Biochemist: The target is lysozyme from Bilophila.

Target sequence: MIRTEWEGFSPTPYLCPAGYWTIGYGHLCDKDHSPITREQGGRYLAEDLLDALRDVERLAPNLKDEPDHRAIACASWIMNLGKGNFASSTMLKRIREGKWEAAAKEMKRWDKVTVGGKKKPFRALTRRRLTEAHLFLTGEVKTFL

Starting binder: MASERAVSIFRRVASAVGEAALEAESGKKSRFRGSFPASPEERKVARALYFMLRGRFASASASDDKGFVRFEIVFD

All structures and effects on binding discussed here are computed, not measured.

The first candidate is M52F, in the binder's second helix, where methionine rests against the target's I72 and S76. What happens?

Structural biologist: It gives a predicted loss, so the starting design remains the reference, our best so far. The candidate cannot be placed reliably on the target. Perhaps a rigid ring fits poorly where methionine can bend.

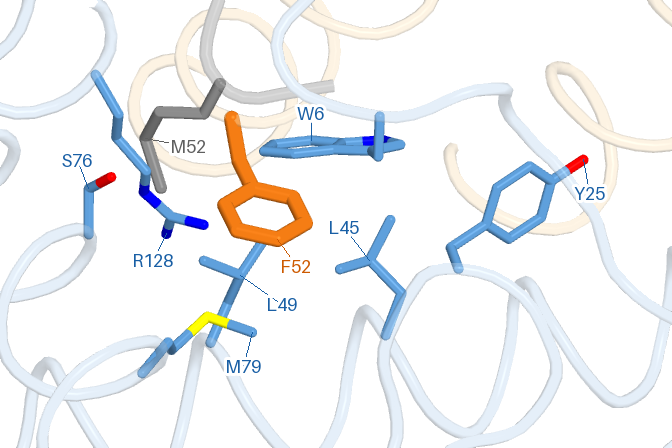
M52F, with the old side chain gray, the new one orange, and target residues including L49, S76 and M79 blue. Dashes in these pictures mark polar contacts in a single prediction; a bond that most other predictions lack is treated as absent in the text.

Biochemist: Binder F57, in the loop after that helix, touches the target's Y25 and L45. How does F57W fare?

Structural biologist: The prediction is a loss. No dependable binding arrangement emerges, so I can only infer that tryptophan is too bulky for this spot.

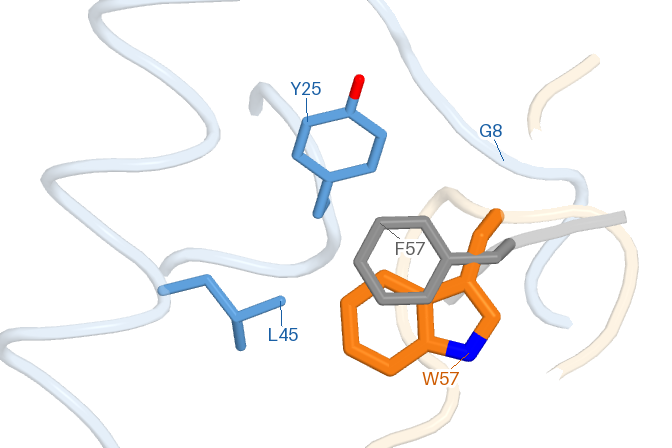
F57W laid onto the earlier pose, beside target Y25 and L45.

Biochemist: And F57L, replacing the same ring against target Y25 and L45?

Structural biologist: That brings a large predicted gain and becomes the reference. Leucine keeps both partners. Elsewhere, binder F10 reaches target L50, binder F51 meets target R128, and binder R47 forms a salt bridge with target E140, while binder V45 and L53 lose contact with target D68 and L49, respectively. A smaller hydrophobic side chain may let the whole binder settle better.

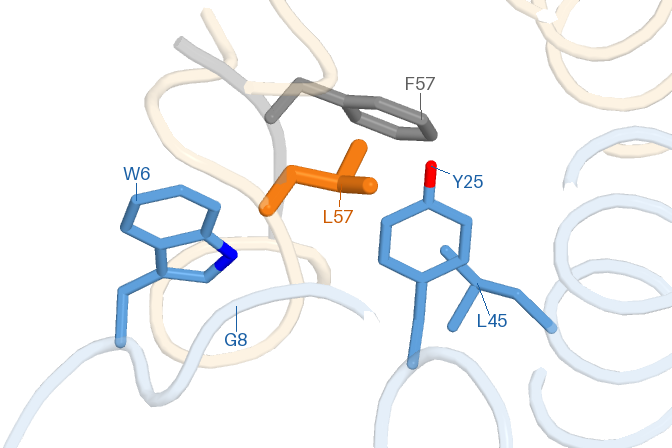
F57L with target W6, Y25 and L45.

Biochemist: With L57 carried forward, binder M1 lies against the target's E57 and K64. What does M1R do?

Structural biologist: Predicted binding is about the same, and the reference stands. Arginine finds no lasting partner. Binder S3 loses its hydrogen bonds to target D68, while binder R5 gains a salt bridge there, so the changes may cancel.

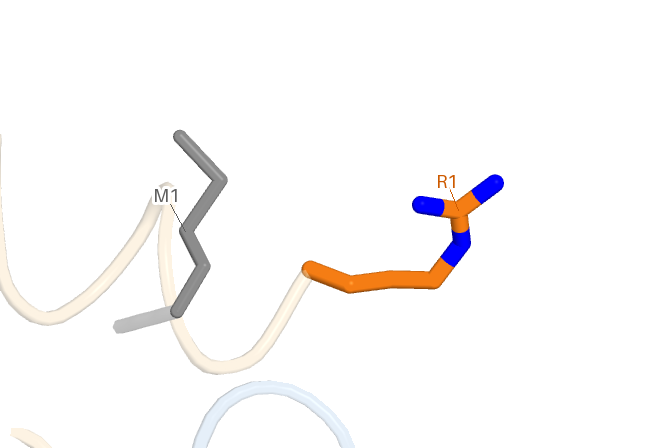
M1R, with the old binder laid onto the new pose and no target residue close enough to draw.

Biochemist: In the binder's first helix, A14 sits against target A46 and L50. What about A14W?

Structural biologist: A large predicted loss follows. The binder adopts a different pose, with tryptophan against target R38, E39 and G42. Alanine probably allows a close approach between helices that leaves no room for a double ring.

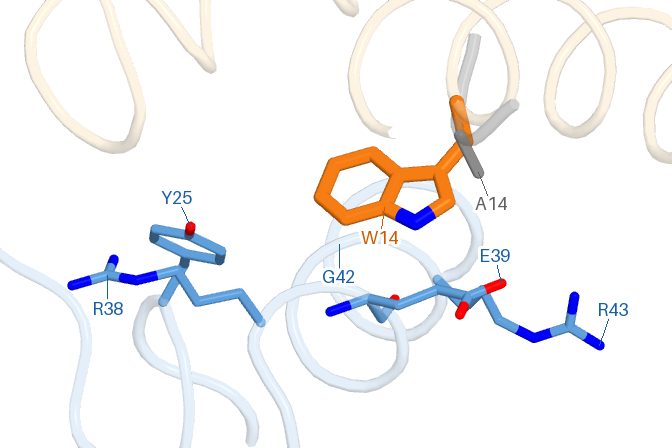
A14W near target R38, E39 and G42, with the old binder laid onto the new pose.

Biochemist: Binder L57 contacts target Y25 and L45. Does L57I change anything?

Structural biologist: It comes out roughly level, so leucine stays. Isoleucine keeps the contact with target Y25 but not L45. That suggests modest size matters more here than the exact branching.

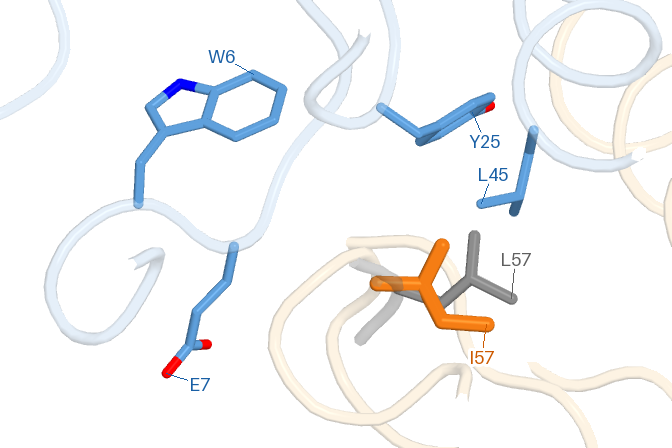
L57I with target W6, Y25 and L45.

Biochemist: M1A shortens the binder's first side chain, the one beside target E57 and K64. What is the result?

Structural biologist: Neither a gain nor a loss is predicted. Alanine only grazes target K64 and D68. Some neighboring contacts disappear, while binder A48 and M52 pick up target I72. Taken with M1R, this suggests the terminal methionine contributes little.

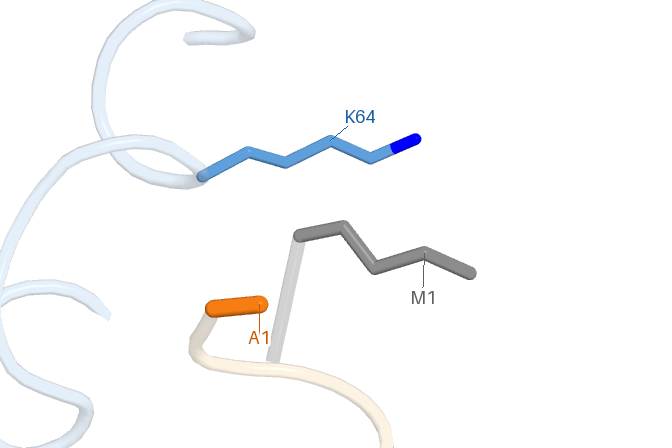
M1A near target K64, with the old binder laid onto the new pose.

Biochemist: Next is R56N, in the binder loop beside L57. What does the arginine touch, and how does the edit do?

Structural biologist: It forms a salt bridge with target D48, hydrogen bonds to the backbones of target Y25 and M79, and bonds through its own backbone to target W6. It also lies against the target's G26, L45, M79 and similarly charged R3. Replacing it leaves predicted binding essentially unchanged. Asparagine keeps the bond to target Y25 and the contact with L45. Relief of charge repulsion may offset the missing salt bridge, though contacts also shift elsewhere.

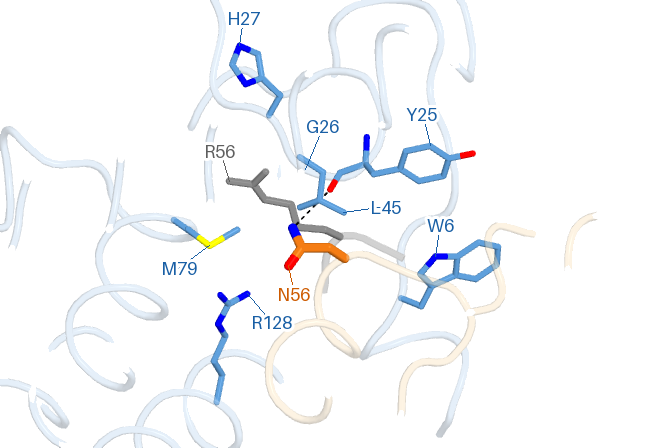
R56N among target W6, Y25, G26, L45 and M79.

Biochemist: Binder E25, in the first helix, hydrogen bonds to the backbone of target R38 and E39. How does E25Y compare?

Structural biologist: It registers a predicted loss. Tyrosine leans on target T37 and E39 but makes neither bond. A carboxylate suits the exposed backbone amides at the start of a helix, and ring packing is probably a poor substitute.

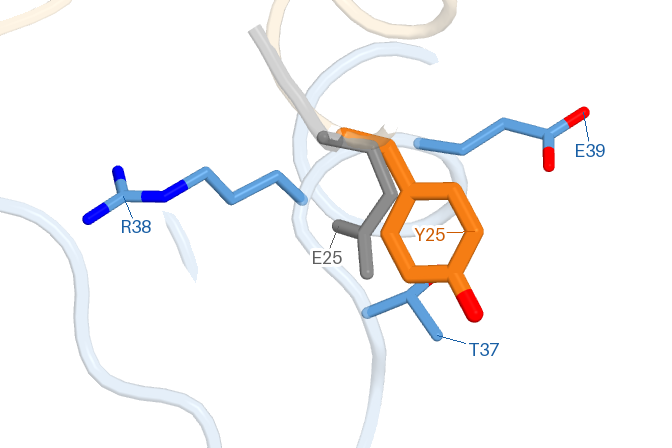
E25Y with target T37, R38 and E39.

Biochemist: In the current reference, binder M52 touches target L49, A75 and S76, and its backbone bonds to target R128. What comes of M52V?

Structural biologist: A loss is predicted. Valine contacts target L49, S76 and M79, but binder positions 51, 52 and 54 all let go of target R128. A short, branched side chain may seat this stretch less well than flexible methionine.

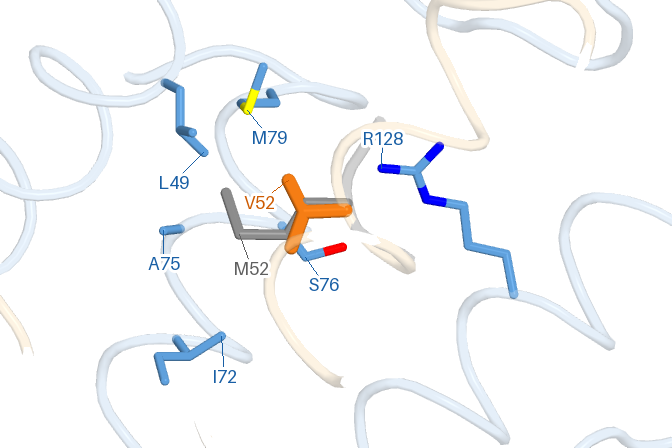
M52V with target L49, S76, M79 and R128.

Biochemist: Binder R11, in the first helix, sits near another positive charge, target R54. What does R11W give?

Structural biologist: It gives a large predicted loss, with no trustworthy placement of the binder. The old contacts don't explain that, since removing a repulsion would ordinarily help.

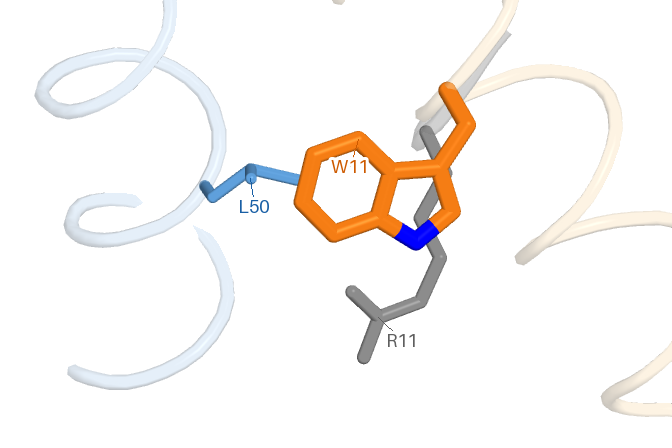
R11W laid onto the earlier pose, near target L50.

Biochemist: And R11M, putting a flexible, neutral side chain in place of that arginine near target R54?

Structural biologist: Again the predicted loss is large. The binder sits differently, with methionine against target E39 and R43. Since both replacements fare badly, ring bulk alone is an unlikely cause. A charged residue here may help determine which face of the helix meets the target.

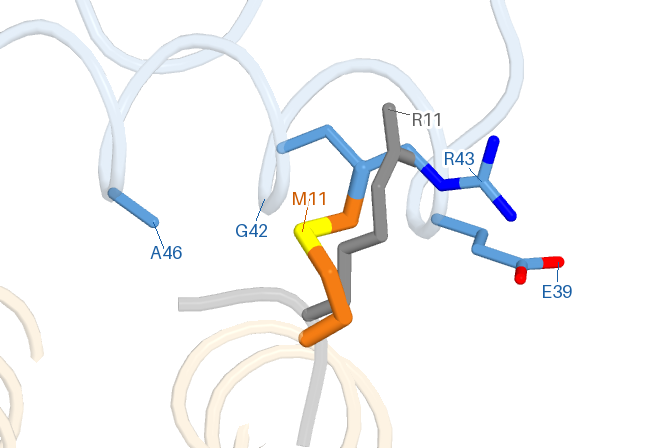
R11M near target E39 and R43, with the old binder laid onto the new pose.

Biochemist: Back at binder M52, against target L49, A75 and S76, what happens with M52H?

Structural biologist: The candidate suffers a large predicted loss. Histidine touches and hydrogen bonds to target S76 but gives up L49 and A75. The links to target R128 go too, as does binder R47's salt bridge. The new polar bond apparently cannot replace the hydrophobic fit.

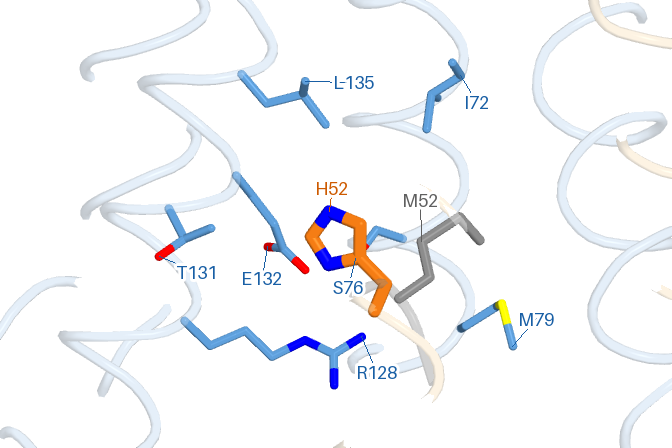
M52H with target I72, S76, M79 and R128.

Biochemist: Its neighbor in the binder, F51, lies against target R128, T131 and V141. What about F51H?

Structural biologist: The prediction hardly moves. Histidine retains only target V141. Binder G55 gains a backbone hydrogen bond to target R3, while binder R47's salt bridge and some other contacts drop out. This position seems more tolerant of a polar ring than position 52.

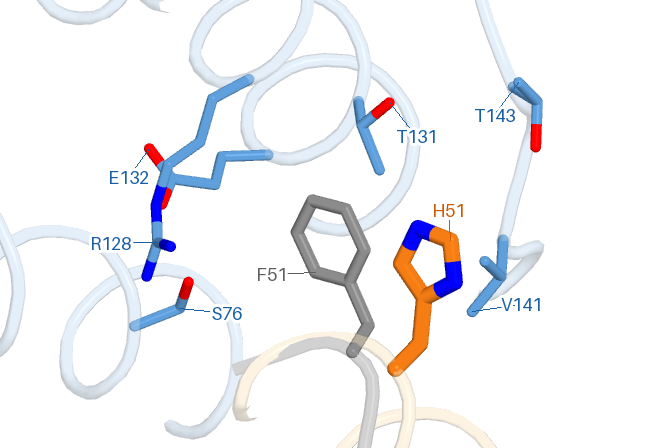
F51H with target R128, T131 and V141.

Biochemist: Binder R47, also in the second helix, pairs with target E140. How does R47Y turn out?

Structural biologist: As a large predicted loss. Tyrosine merely brushes target I72 and V141, and the pose shifts. Binder F10 leaves target I72, and binder M52 and R54 lose their backbone bonds to target R128. The salt bridge also disappears with R56N and F51H at no evident cost, so the wider displacement is the likelier cause.

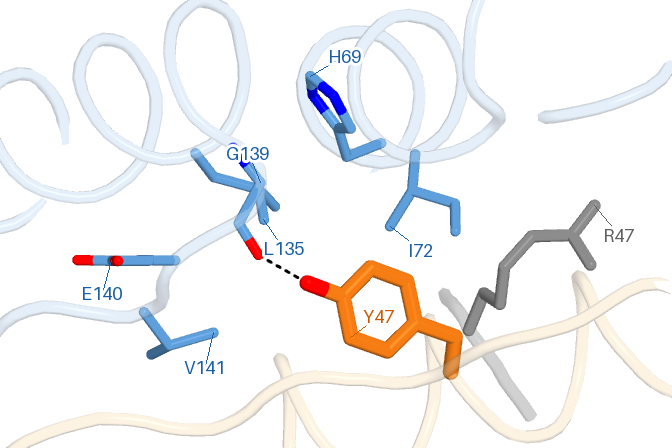
R47Y near target I72, E140 and V141, with the old binder laid onto the new pose.

Biochemist: K28E reverses a charge in a binder loop, where lysine has no consistent target partner. What is the effect?

Structural biologist: No appreciable change is predicted. Glutamate finds no partner either, presumably because the position is too far from the target for its charge to matter.

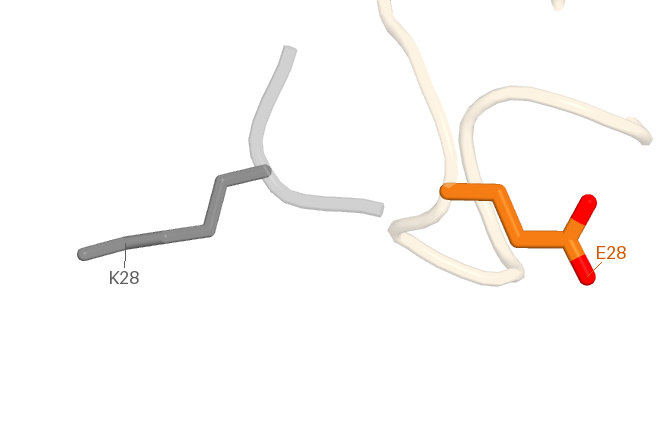
K28E, with the old binder laid onto the new pose and no target residue near enough to show.

Biochemist: What if M52Y puts tyrosine where the binder's methionine meets target L49, A75 and S76?

Structural biologist: That produces a large predicted loss. Tyrosine contacts target L45, L49, S76 and M79, but with the binder in a different pose. Phenylalanine, valine, histidine and tyrosine all fall short, which suggests this site prefers a slender, flexible, nonpolar chain.

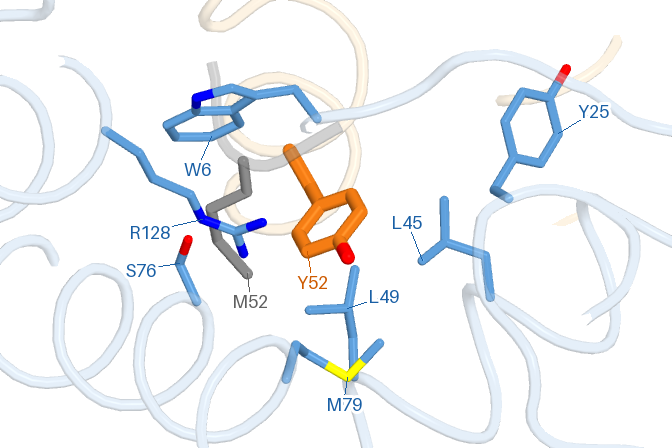
M52Y with target L45, L49, S76 and M79.

Biochemist: The binder's own L49, in its second helix, only skims the target's L49 and I72. What does L49A do?

Structural biologist: It delivers a large predicted gain, and this candidate becomes the reference. Alanine still makes glancing contact with target L49, and binder F10 loses target L50, so the contacts don't account for the improvement. Possibly leucine crowds the interface or the binder's own core, and alanine eases that while supporting the helix.

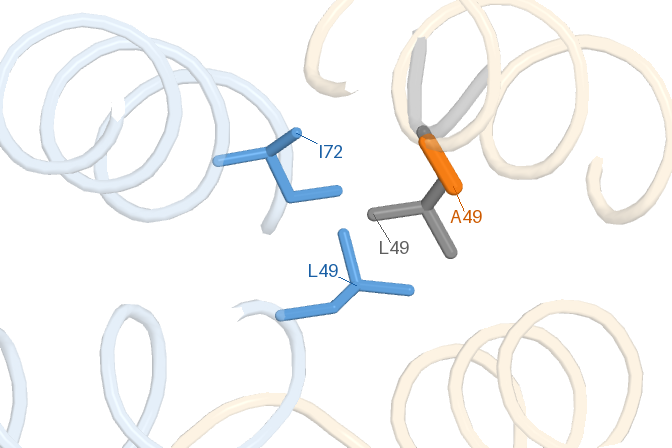
Binder edit L49A with target L49 and I72.

Biochemist: With A49 and L57 both in place, binder V45 rests on target I72 from the same helix. How does V45F fare?

Structural biologist: It is about even in predicted binding, so valine is kept. Phenylalanine holds on to target I72 and adds D68. There seems to be room for a ring, but little reward for laying it against an acidic residue.

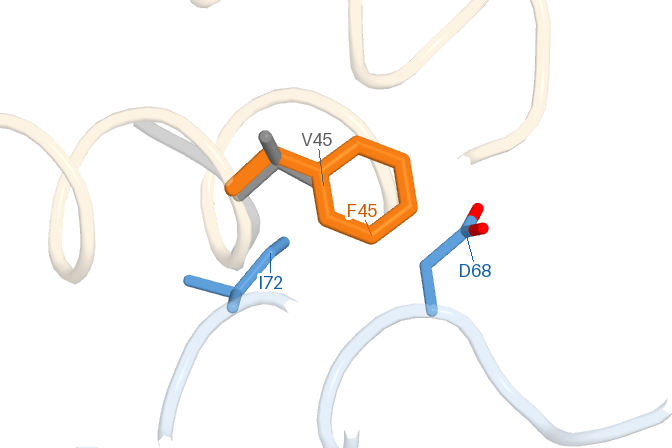
V45F with target D68 and I72.

Biochemist: Which design is best overall?

Structural biologist: The one carrying F57L and L49A. It shows a large predicted gain over the start, and its interface is modelled with confidence.

Final binder: MASERAVSIFRRVASAVGEAALEAESGKKSRFRGSFPASPEERKVARAAYFMLRGRLASASASDDKGFVRFEIVFD

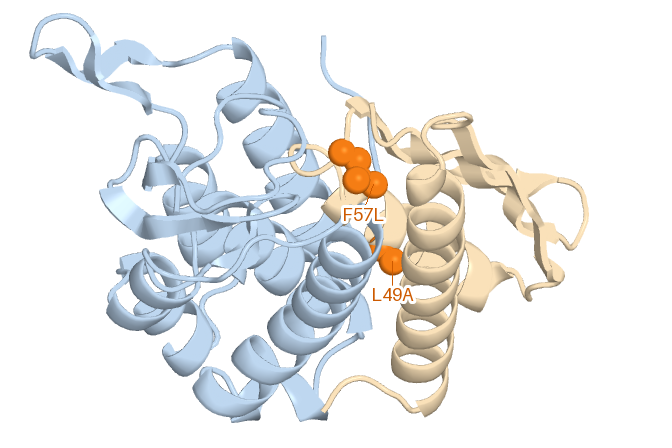
The whole final complex, with the target pale blue, the binder pale orange, and the side chains changed by F57L and L49A as orange spheres.

Biochemist: So what does this target want from a binder?

Structural biologist: The predictions favor a closely fitting hydrophobic face without excess bulk. On the binder, that means leucine or isoleucine at 57 against target Y25, alanine at 49, and alanine at 14 against target A46 and L50. Methionine is preferred at 52, reaching target L49, A75 and S76. Binder F10 and V17 also line this face in the model, though no candidate tests them.

Around that center, they favor binder E25 for bonding to the backbone of target R38 and E39, binder R47 opposite target E140, and arginine at 11 for less obvious reasons. Binder positions 1, 28, 45, 51 and 56 tolerate the replacements tried, even though R56 looks heavily engaged.

What they disfavor is aromatic rings at binder positions 14, 52 and 57, valine at 52, and trading the charged side chains at 11, 25 or 47 for large neutral ones.